Designing a minibinder against an ascorbate-specific PTS system EIIA component

The target is the EIIA component of an ascorbate-specific phosphotransferase system (PTS) from Atopobiaceae, and the sequence shown may be one domain of the protein. Its binding site spans helices and neighbouring loops, where nonpolar side chains lie among histidines and charged groups.

Target sequence: MLEEVLTEDLVETHYKAVDRDDAVREAGRLLVKKGVAKEEYIEAMIENVKVNGTYIVIAPGIAMPHARPEKGARGIGFALVSLADPVVFGHPKNDPVQLVIALCAIDHQTHLNALSDLAELLSDPVNVEKILQADTPAEVLEVTNRK

The binder is a 94-residue minibinder that meets this site mainly through its first two helices.

Starting binder: GREKLYEQLNFLRKILVKLYNKVYDQVSEKQKEKRMRWLINFMKGGLKSDIYFLADYFGLKDMTKEDKDEALREIMKELLEDIGVDDEEFLKVD

Backbone model:
């Protein structure tokens, strides 16, 4: 369930990122602050995009950076950062990015279940619009905590 | 080796089929084409992400980008068959 892995302290709204790495790093800082990930995980996500490309921009405007669990994952969490200004990640079709959802999981089964819930939520463009327009983490949670 | 990767991808495929059918049943007929195509592309991106993750997780150092692209095409083909979608555009990688 999303509400178990995407909590208020893992949400930041309207972050003014200067570039792709800054956007990814800010989402990673939320994971570290909560204790879900070590600082190492932030750099691993940035390196993953550099080495393996922008496949992590999985849908128009939405990036889901992640890294290997042994690179500093301590628990399970999704960090959601909406961007004040869209950021170019380098994806040929899905740029620019307005929503960064960093994934941290200690095993692939938990990762897959949470990804499924997120996919269901984001498949409705009304939900995406509400998330992007939200001014507070609580307003984001009103959308992500489905009834 | 690679058989562990494919076992996990097949497990994920079954989860994604259930997700597809759940969303299909809930989406209005007016929005169905657009939203279901969006979902298939999202699942494809997620599968690609998992192929990269699992290759590293299982230590498959000999798995090239081309090998990963082929794995994605294979699992997408099976997924599309399971959900009854006949559109080869979804099998394109890159």
């Amino acid at each position: 369930m999303l509400e178990e892995v995407l909590t208020e302290d893992l949400v930041e709204t309207h972050y003014k990122a200067v570039d792709r790495d800054d956007a990814v790093r800010e989402a990673g800082r939320l994971l570290v602050k909560k204790g879900v990930a070590k600082e190492e995980y932030i750099e691993a996500m940035i390196e993953n995009v550099k080495v393996n490309g922008t496949y992590i921009v999985i849908a128009p405007g939405i990036a889901m950076p992640h890294a290997r669990p042994e690179k500093g994952a301590r628990g399970i969490g999704f960090a959601l950062v909406s961007l004040a200004d869209p950021v170019v990640f380098g994806h040929p079709k899905n740029d620019p990015v307005q929503l960064v959802i960093a994934l941290c999981a200690i095993d692939h089964q938990t990762h897959l279940n949470a990804l499924s819930d997120l996919a269901e939520l984001l498949s409705d463009p009304v939900n995406v619009e509400k998330i992007l327009q939200a001014d507070t983490p609580a307003e984001v949670l009103e959308v992500t905590n489905r009834k | 080796g690679r058989e562990k990767l494919y076992e996990q991808l097949n497990f994920l495929r079954k989860i994604l089929v259930k997700l597809y059918n759940k969303v299909y049943d809930q989406v209005s007929e007016k929005q169905k084409e657009k939203r279901m195509r969006w979902l298939i592309n999202f699942m494809k991106g997620g599968l690609k992400s998992d192929i990269y993750f699992l290759a590293d997780y299982f230590g498959l150092k000999d798995m090239t980008k081309e090998d990963k692209d082929e794995a994605l095409r294979e699992i997408m083909k099976e997924l599309l068959e399971d959900i009854g979608v006949d559109d080869e555009e979804f099998l394109k990688v890159d």

Each round makes one mutation in the template, meaning the best design so far, and ranks the variant against it. All structures, and all gains, losses or ties in binding, are computed rather than measured.

Q: In round 1, how does L12I affect the thermodynamic favourability of binding?

A: It is predicted to be essentially unaffected. Binder L12, on helix 1, rests against target L112, and isoleucine does the same, although binder Q8 stops packing against target H108. Either aliphatic shape seems able to cover this nonpolar spot. The template keeps L12.

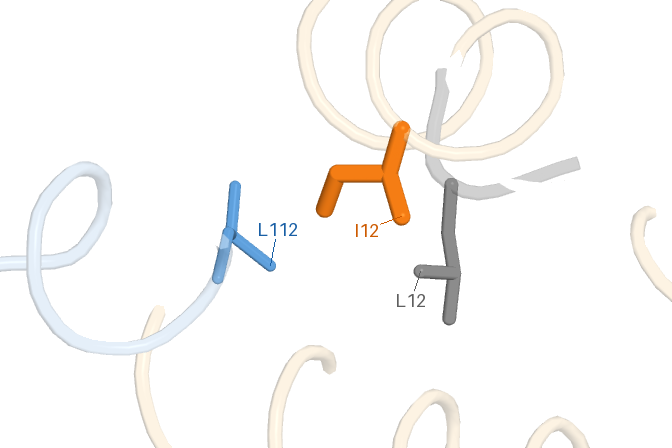
L12I beside target L112, with the old side chain in gray, the new one in orange and the target in blue. In every panel, a dashed line is a polar contact in that particular model; a bond that most other predictions lack is treated as absent in the text.

Q: In round 2, would swapping the template for the Q8Y variant improve our hit?

A: No, the prediction is a lateral change. Binder Q8, on helix 1, lies against target H108 and hydrogen-bonds to it, whereas tyrosine keeps only the packing. Helix 1 gains contacts with target L112 and E120, while helix 2 loses contacts with target H111, H108 and R68. These shifts may cancel out, and Q8 stays.

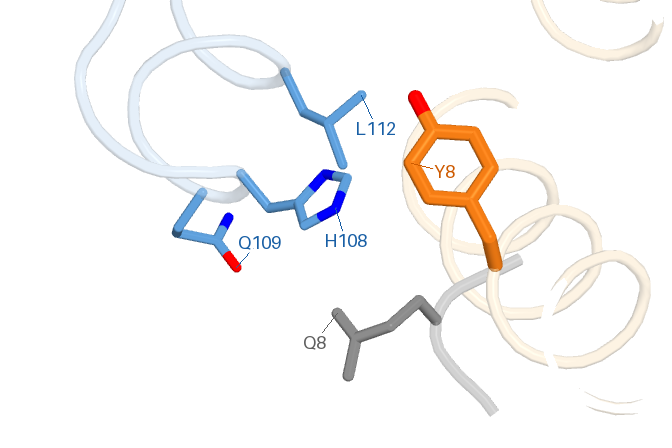
Q8Y with target H108, Q109 and L112.

Q: In round 3, what does I15R do to binding?

A: It strengthens predicted binding. Binder I15, on helix 1, only grazes target N113 and S116, but arginine lies along N113 and hydrogen-bonds to it. A long side chain with a polar tip plausibly suits this polar patch better. Binder L54, Y57 and F58 also gain contacts with target L112, P69 and H108, respectively, though binder D50 loses its hydrogen bond to target H111. I15R joins the template.

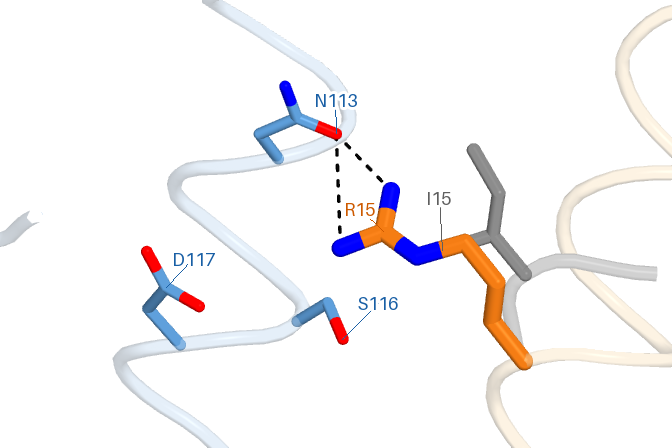
I15R with target N113, S116 and D117.

Q: In round 4, which label fits F53T: beneficial, detrimental or neutral?

A: Detrimental, by a large predicted margin. The ring of binder F53, on helix 2, nestles among target H66, P69, H108 and H111. Threonine hardly reaches H66 and H111, and binder L54 and F58 lose contacts too. The small side chain probably leaves this histidine-lined hollow unfilled. F53 stays.

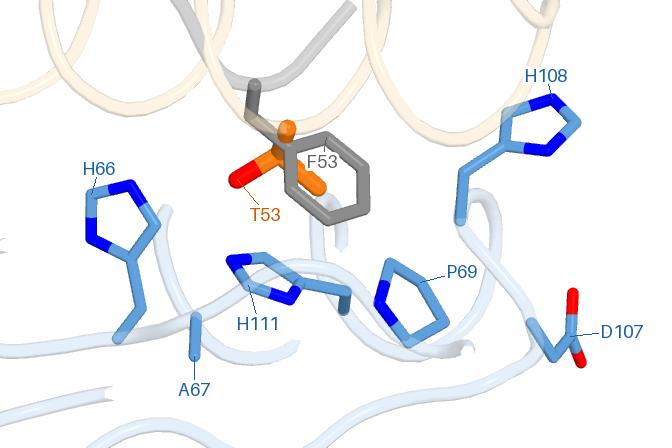
F53T with target H66, P69, H108 and H111.

Q: In round 5, is binding diminished in the F53N variant?

A: Yes, modelled binding is greatly diminished. Asparagine forms a hydrogen bond to target H66 but gives up all the packing of the phenylalanine ring. Contacts elsewhere are both gained and lost. Offering a histidine a polar partner apparently cannot replace the broad surface of the ring, and the template is unchanged.

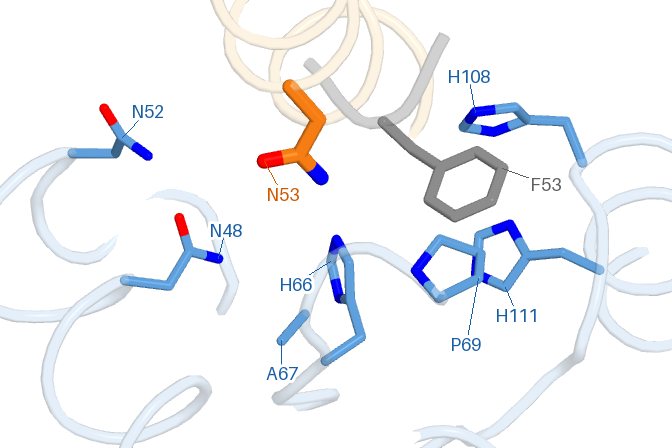
F53N amid target H66, A67, P69, H108 and H111.

Q: In round 6, what happens to the thermodynamic favourability of binding with F53Q?

A: It is computed to go down sharply. Glutamine hydrogen-bonds to target H66 and retains packing with H66 and H111, but lacks the ring's contacts with target P69 and H108. Binder Y57 also lets go of P69, and binder L54 of target L112. Taken together, the replacements suggest a need for a large, flat, nonpolar group, so F53 remains.

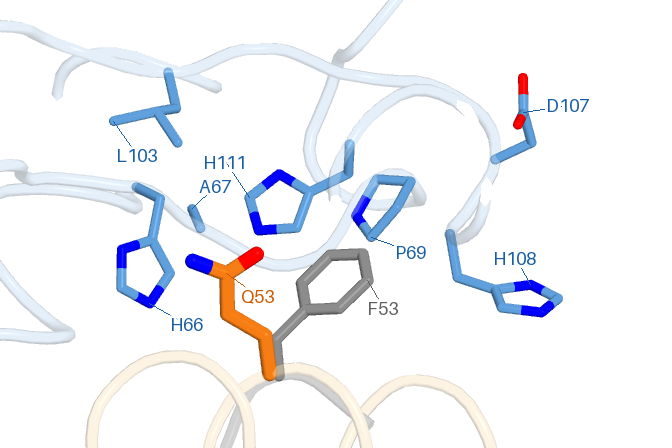
F53Q near target H66, P69, H108 and H111.

Q: In round 7, would the F42Y variant make a better hit than the template?

A: No, it is expected to be a sideways move. Binder F42, on helix 2, covers a nonpolar patch of target I58, A59, M64, L118, A119 and L122. Tyrosine holds on to these except for A59 and L118, while some contacts shift elsewhere. The added hydroxyl seems tolerated but forms no hydrogen bond to the target, and the mutation is not kept.

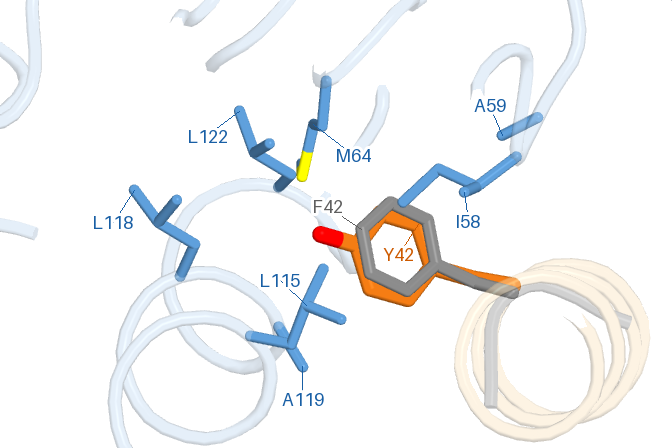
F42Y with target I58, A59, M64, L118, A119 and L122.

Q: In round 8, what effect does F42L have on binding?

A: Binding is predicted to strengthen. Of the phenylalanine's partners, leucine keeps only target A119 and L122. Binder W38 now reaches target P125 and binder L12 meets target L112, while binder K48 and Y52 lose contacts with target Y55 and N52, respectively. The smaller footprint does not itself explain the gain, but leucine may let the surrounding interface settle more comfortably. F42L is carried forward alongside I15R.

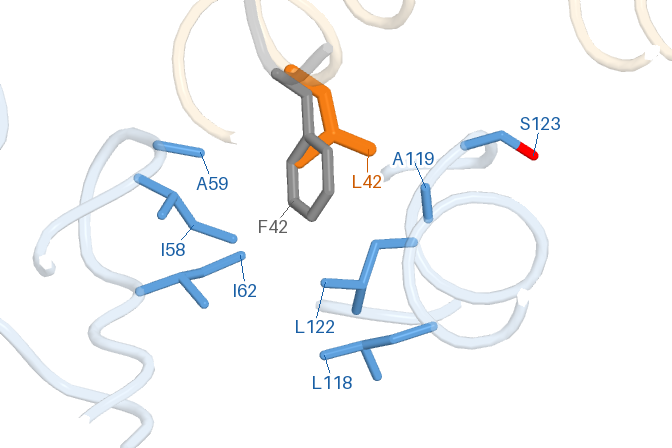
F42L with target I58, A59, L118, A119 and L122.

Q: In round 9, is L54P best labelled beneficial, detrimental or neutral?

A: Strongly detrimental, according to the prediction. Binder L54 sits in helix 2 against target H108 and L112. The proline variant cannot be placed reliably on the target, so its contacts are unknown. Proline lacks the backbone NH needed for helical hydrogen bonding and probably distorts the helix right beside binder F53. L54 stays.

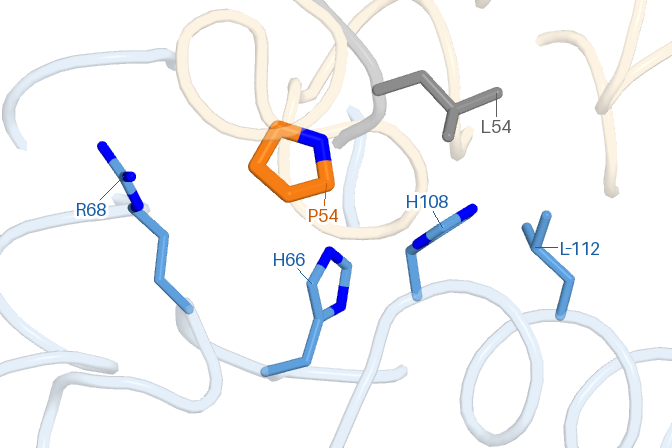
L54P laid onto the template's pose, with target H66, R68, H108 and L112.

Q: In round 10, does the L39T variant show diminished binding?

A: No, computed binding is undiminished and about level with the template. Binder L39, on helix 2, leans on target S123. Threonine only brushes that serine, but binder L42 picks up a contact with it, which may compensate. The template retains L39.

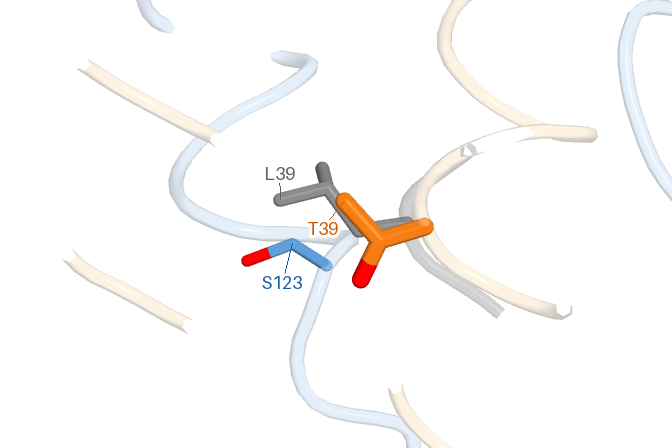
L39T beside target S123.

Q: In round 11, how is the thermodynamic favourability of binding affected by W38H?

A: It is predicted to go down. Binder W38, on helix 2, spreads over target P60, S123 and P125 and hydrogen-bonds to the backbone of target L122. Histidine keeps only the S123 contact, and new contacts from binder L42, K48 and Y52 do not make up the difference. The smaller ring seems unable to span the gap between the prolines. W38 stays.

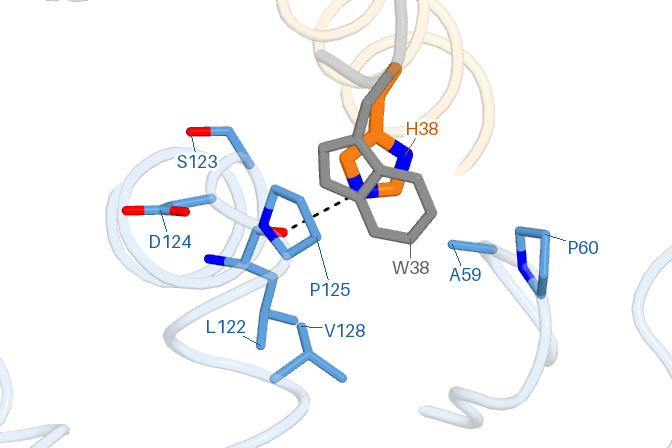
W38H with target P60, L122, S123 and P125.

Q: In round 12, would replacing the template with the L42I variant improve our hit?

A: No, it is a predicted setback. Isoleucine meets target A119 and L122 just as leucine does, and binder Y52 even regains target N52, so the contacts do not explain the loss. Branching next to the backbone may fit this helical position less well, since isoleucine is generally a poorer helix former than leucine. L42 is retained.

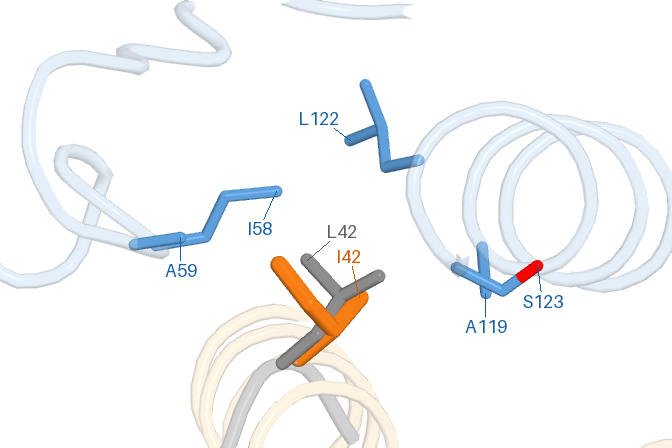
L42I with target A119, L122 and S123.

Q: In round 13, what does F11W do to binding?

A: Nothing notable; modelled binding holds steady. In this template binder F11, on helix 1, has no lasting contact with the target. Tryptophan reaches target Q109 and L112, but binder R15 loses its packing against target N113. One contact may simply come at the expense of another, and F11 stays.

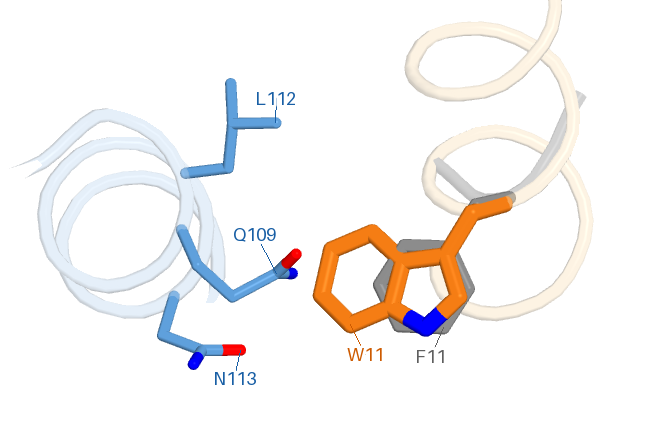
F11W with target Q109, L112 and N113.

Q: In round 14, which word describes W38Y: beneficial, detrimental or neutral?

A: Detrimental to predicted binding. Like histidine, tyrosine keeps target S123 but loses target P60, P125 and the hydrogen bond to the L122 backbone. Binder L12 also parts from target L112, while binder K48 regains target Y55. An aromatic ring alone appears insufficient, which points to the breadth of tryptophan and the placement of its ring NH. W38 remains.

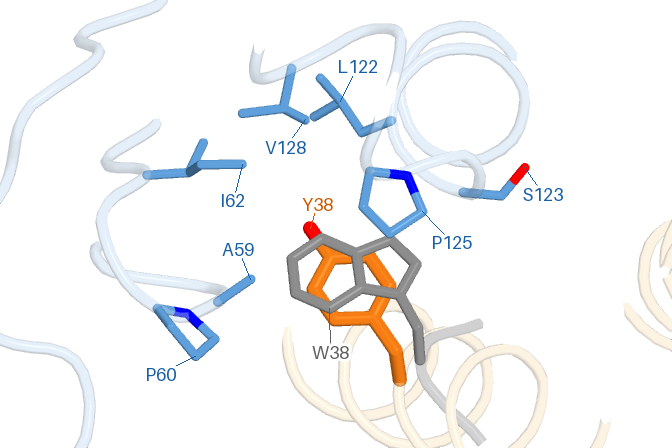
W38Y among target P60, I62, L122, S123 and P125.

Q: In round 15, is binding to the target diminished by G1N?

A: No, it is expected to stay about the same. Position 1 lies in a loop at the binder's N-terminus, where neither glycine nor asparagine consistently touches the target. Elsewhere, binder K48 gains packing with target Y55 and binder K22 loses packing with target E120. The template keeps G1.

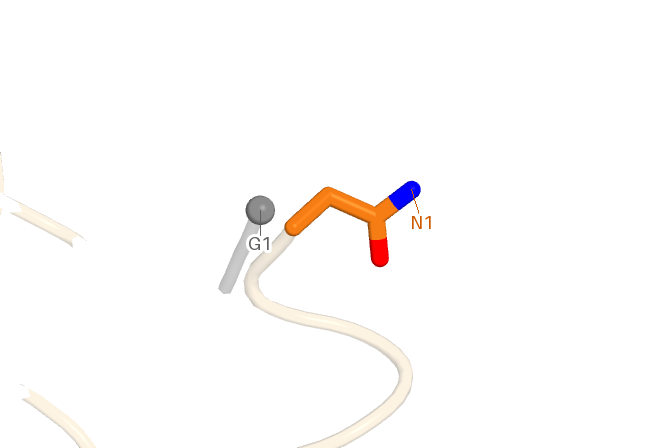
G1N, with no target residue near enough to be drawn.

Q: In round 16, how does the thermodynamic favourability of binding respond to D50F?

A: It is computed to go up greatly. Binder D50, on helix 2, touches only target L112, whereas phenylalanine presses against target H111, L112 and L115. A carboxylate is costly to bury beside leucines, so the ring probably removes that penalty while covering more nonpolar surface. Contacts also shift elsewhere: binder Y57 reaches target D107, for example, and binder R35 loses a hydrogen bond to the backbone of target S123. D50F enters the template.

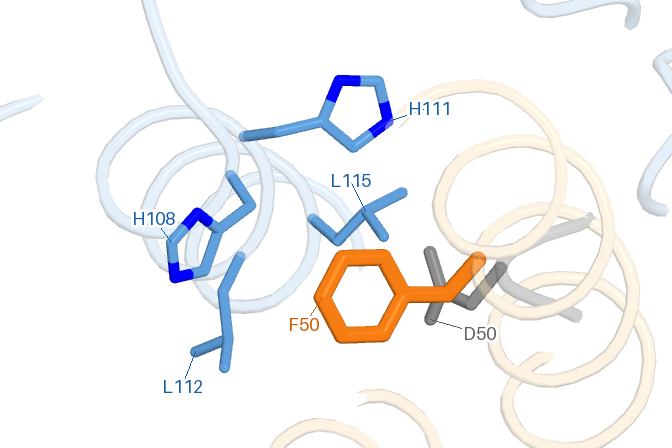
D50F with target H108, H111, L112 and L115.

Q: In round 17, would trading the template for the Q8M variant improve our hit?

A: No, the prediction is a step back. Both glutamine and methionine rest against target H108 from helix 1, so the contacts offer no explanation. Since tyrosine is tolerated in an earlier template, a polar group may be useful here, but that inference is tentative. Q8 stays.

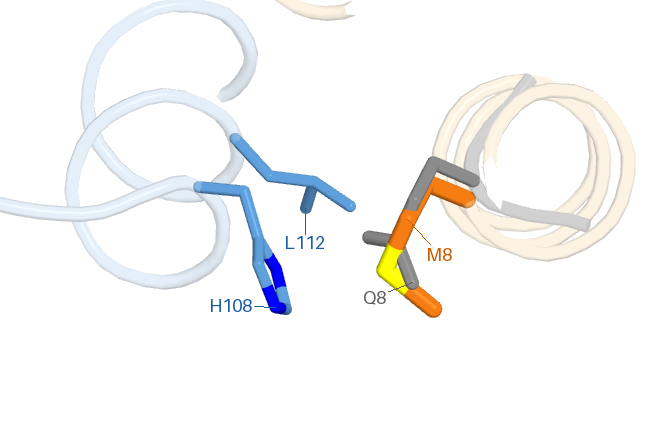
Q8M with target H108 and L112.

Q: In round 18, what does R35I do to binding?

A: It severely weakens predicted binding. Binder R35, on helix 2, lies against target D124 and P125 and forms a salt bridge with D124. Isoleucine, shorter and uncharged, makes no persistent contact, and the binder adopts a different pose. This suggests that the arginine helps set the binder's orientation. R35 is kept.

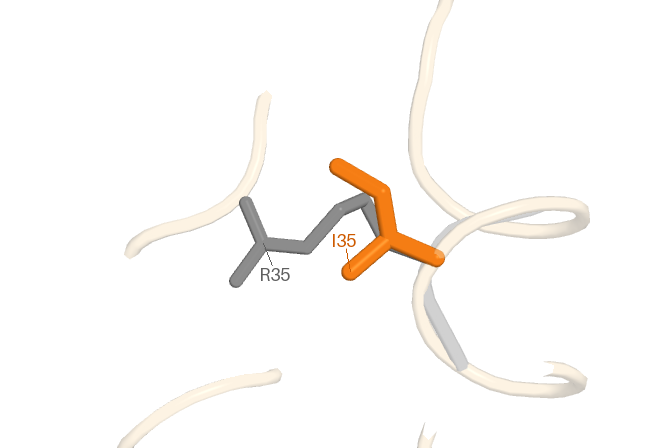
R35I, with the template laid onto the variant's pose and no target residue near enough to be drawn.

The best design overall is I15R+F42L+D50F. Its predicted binding is far better than that of the start, and its interface is modelled with confidence.

Final binder: GREKLYEQLNFLRKRLVKLYNKVYDQVSEKQKEKRMRWLINLMKGGLKSFIYFLADYFGLKDMTKEDKDEALREIMKELLEDIGVDDEEFLKVD

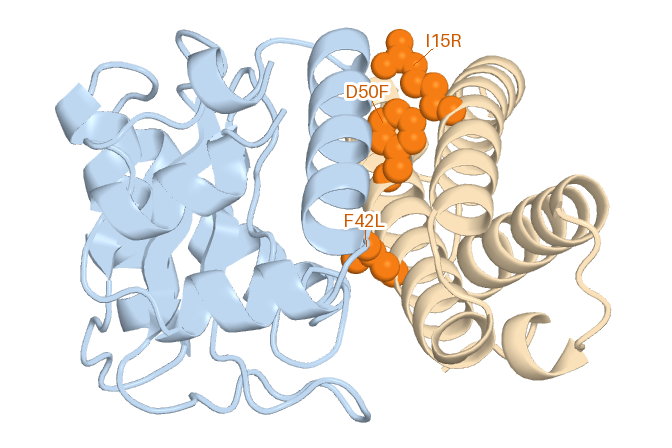
The whole final complex, with the target in pale blue, the binder in pale orange and the side chains of I15R+F42L+D50F as orange spheres.

Against this target, the predictions favour a binder whose helix 2 carries the main nonpolar contacts. Binder F53 fills the hollow formed by target H66, P69, H108 and H111, and binder F50 covers target H111, L112 and L115. Binder W38 spans target P60 and P125 while hydrogen-bonding to the backbone of target L122. At binder position 42, facing target A119 and L122, leucine is preferred to the aromatic rings tried and to isoleucine. Long polar side chains complete the fit, with binder R35 pairing with target D124 and binder R15 hydrogen-bonding to target N113.

The predictions tolerate the mutations tried at binder positions 1, 11, 12 and 39. They argue against small or polar residues at 53, smaller rings at 38, aspartate at 50, methionine at 8, proline at 54, and exchanging the arginine at 35 for a short nonpolar side chain.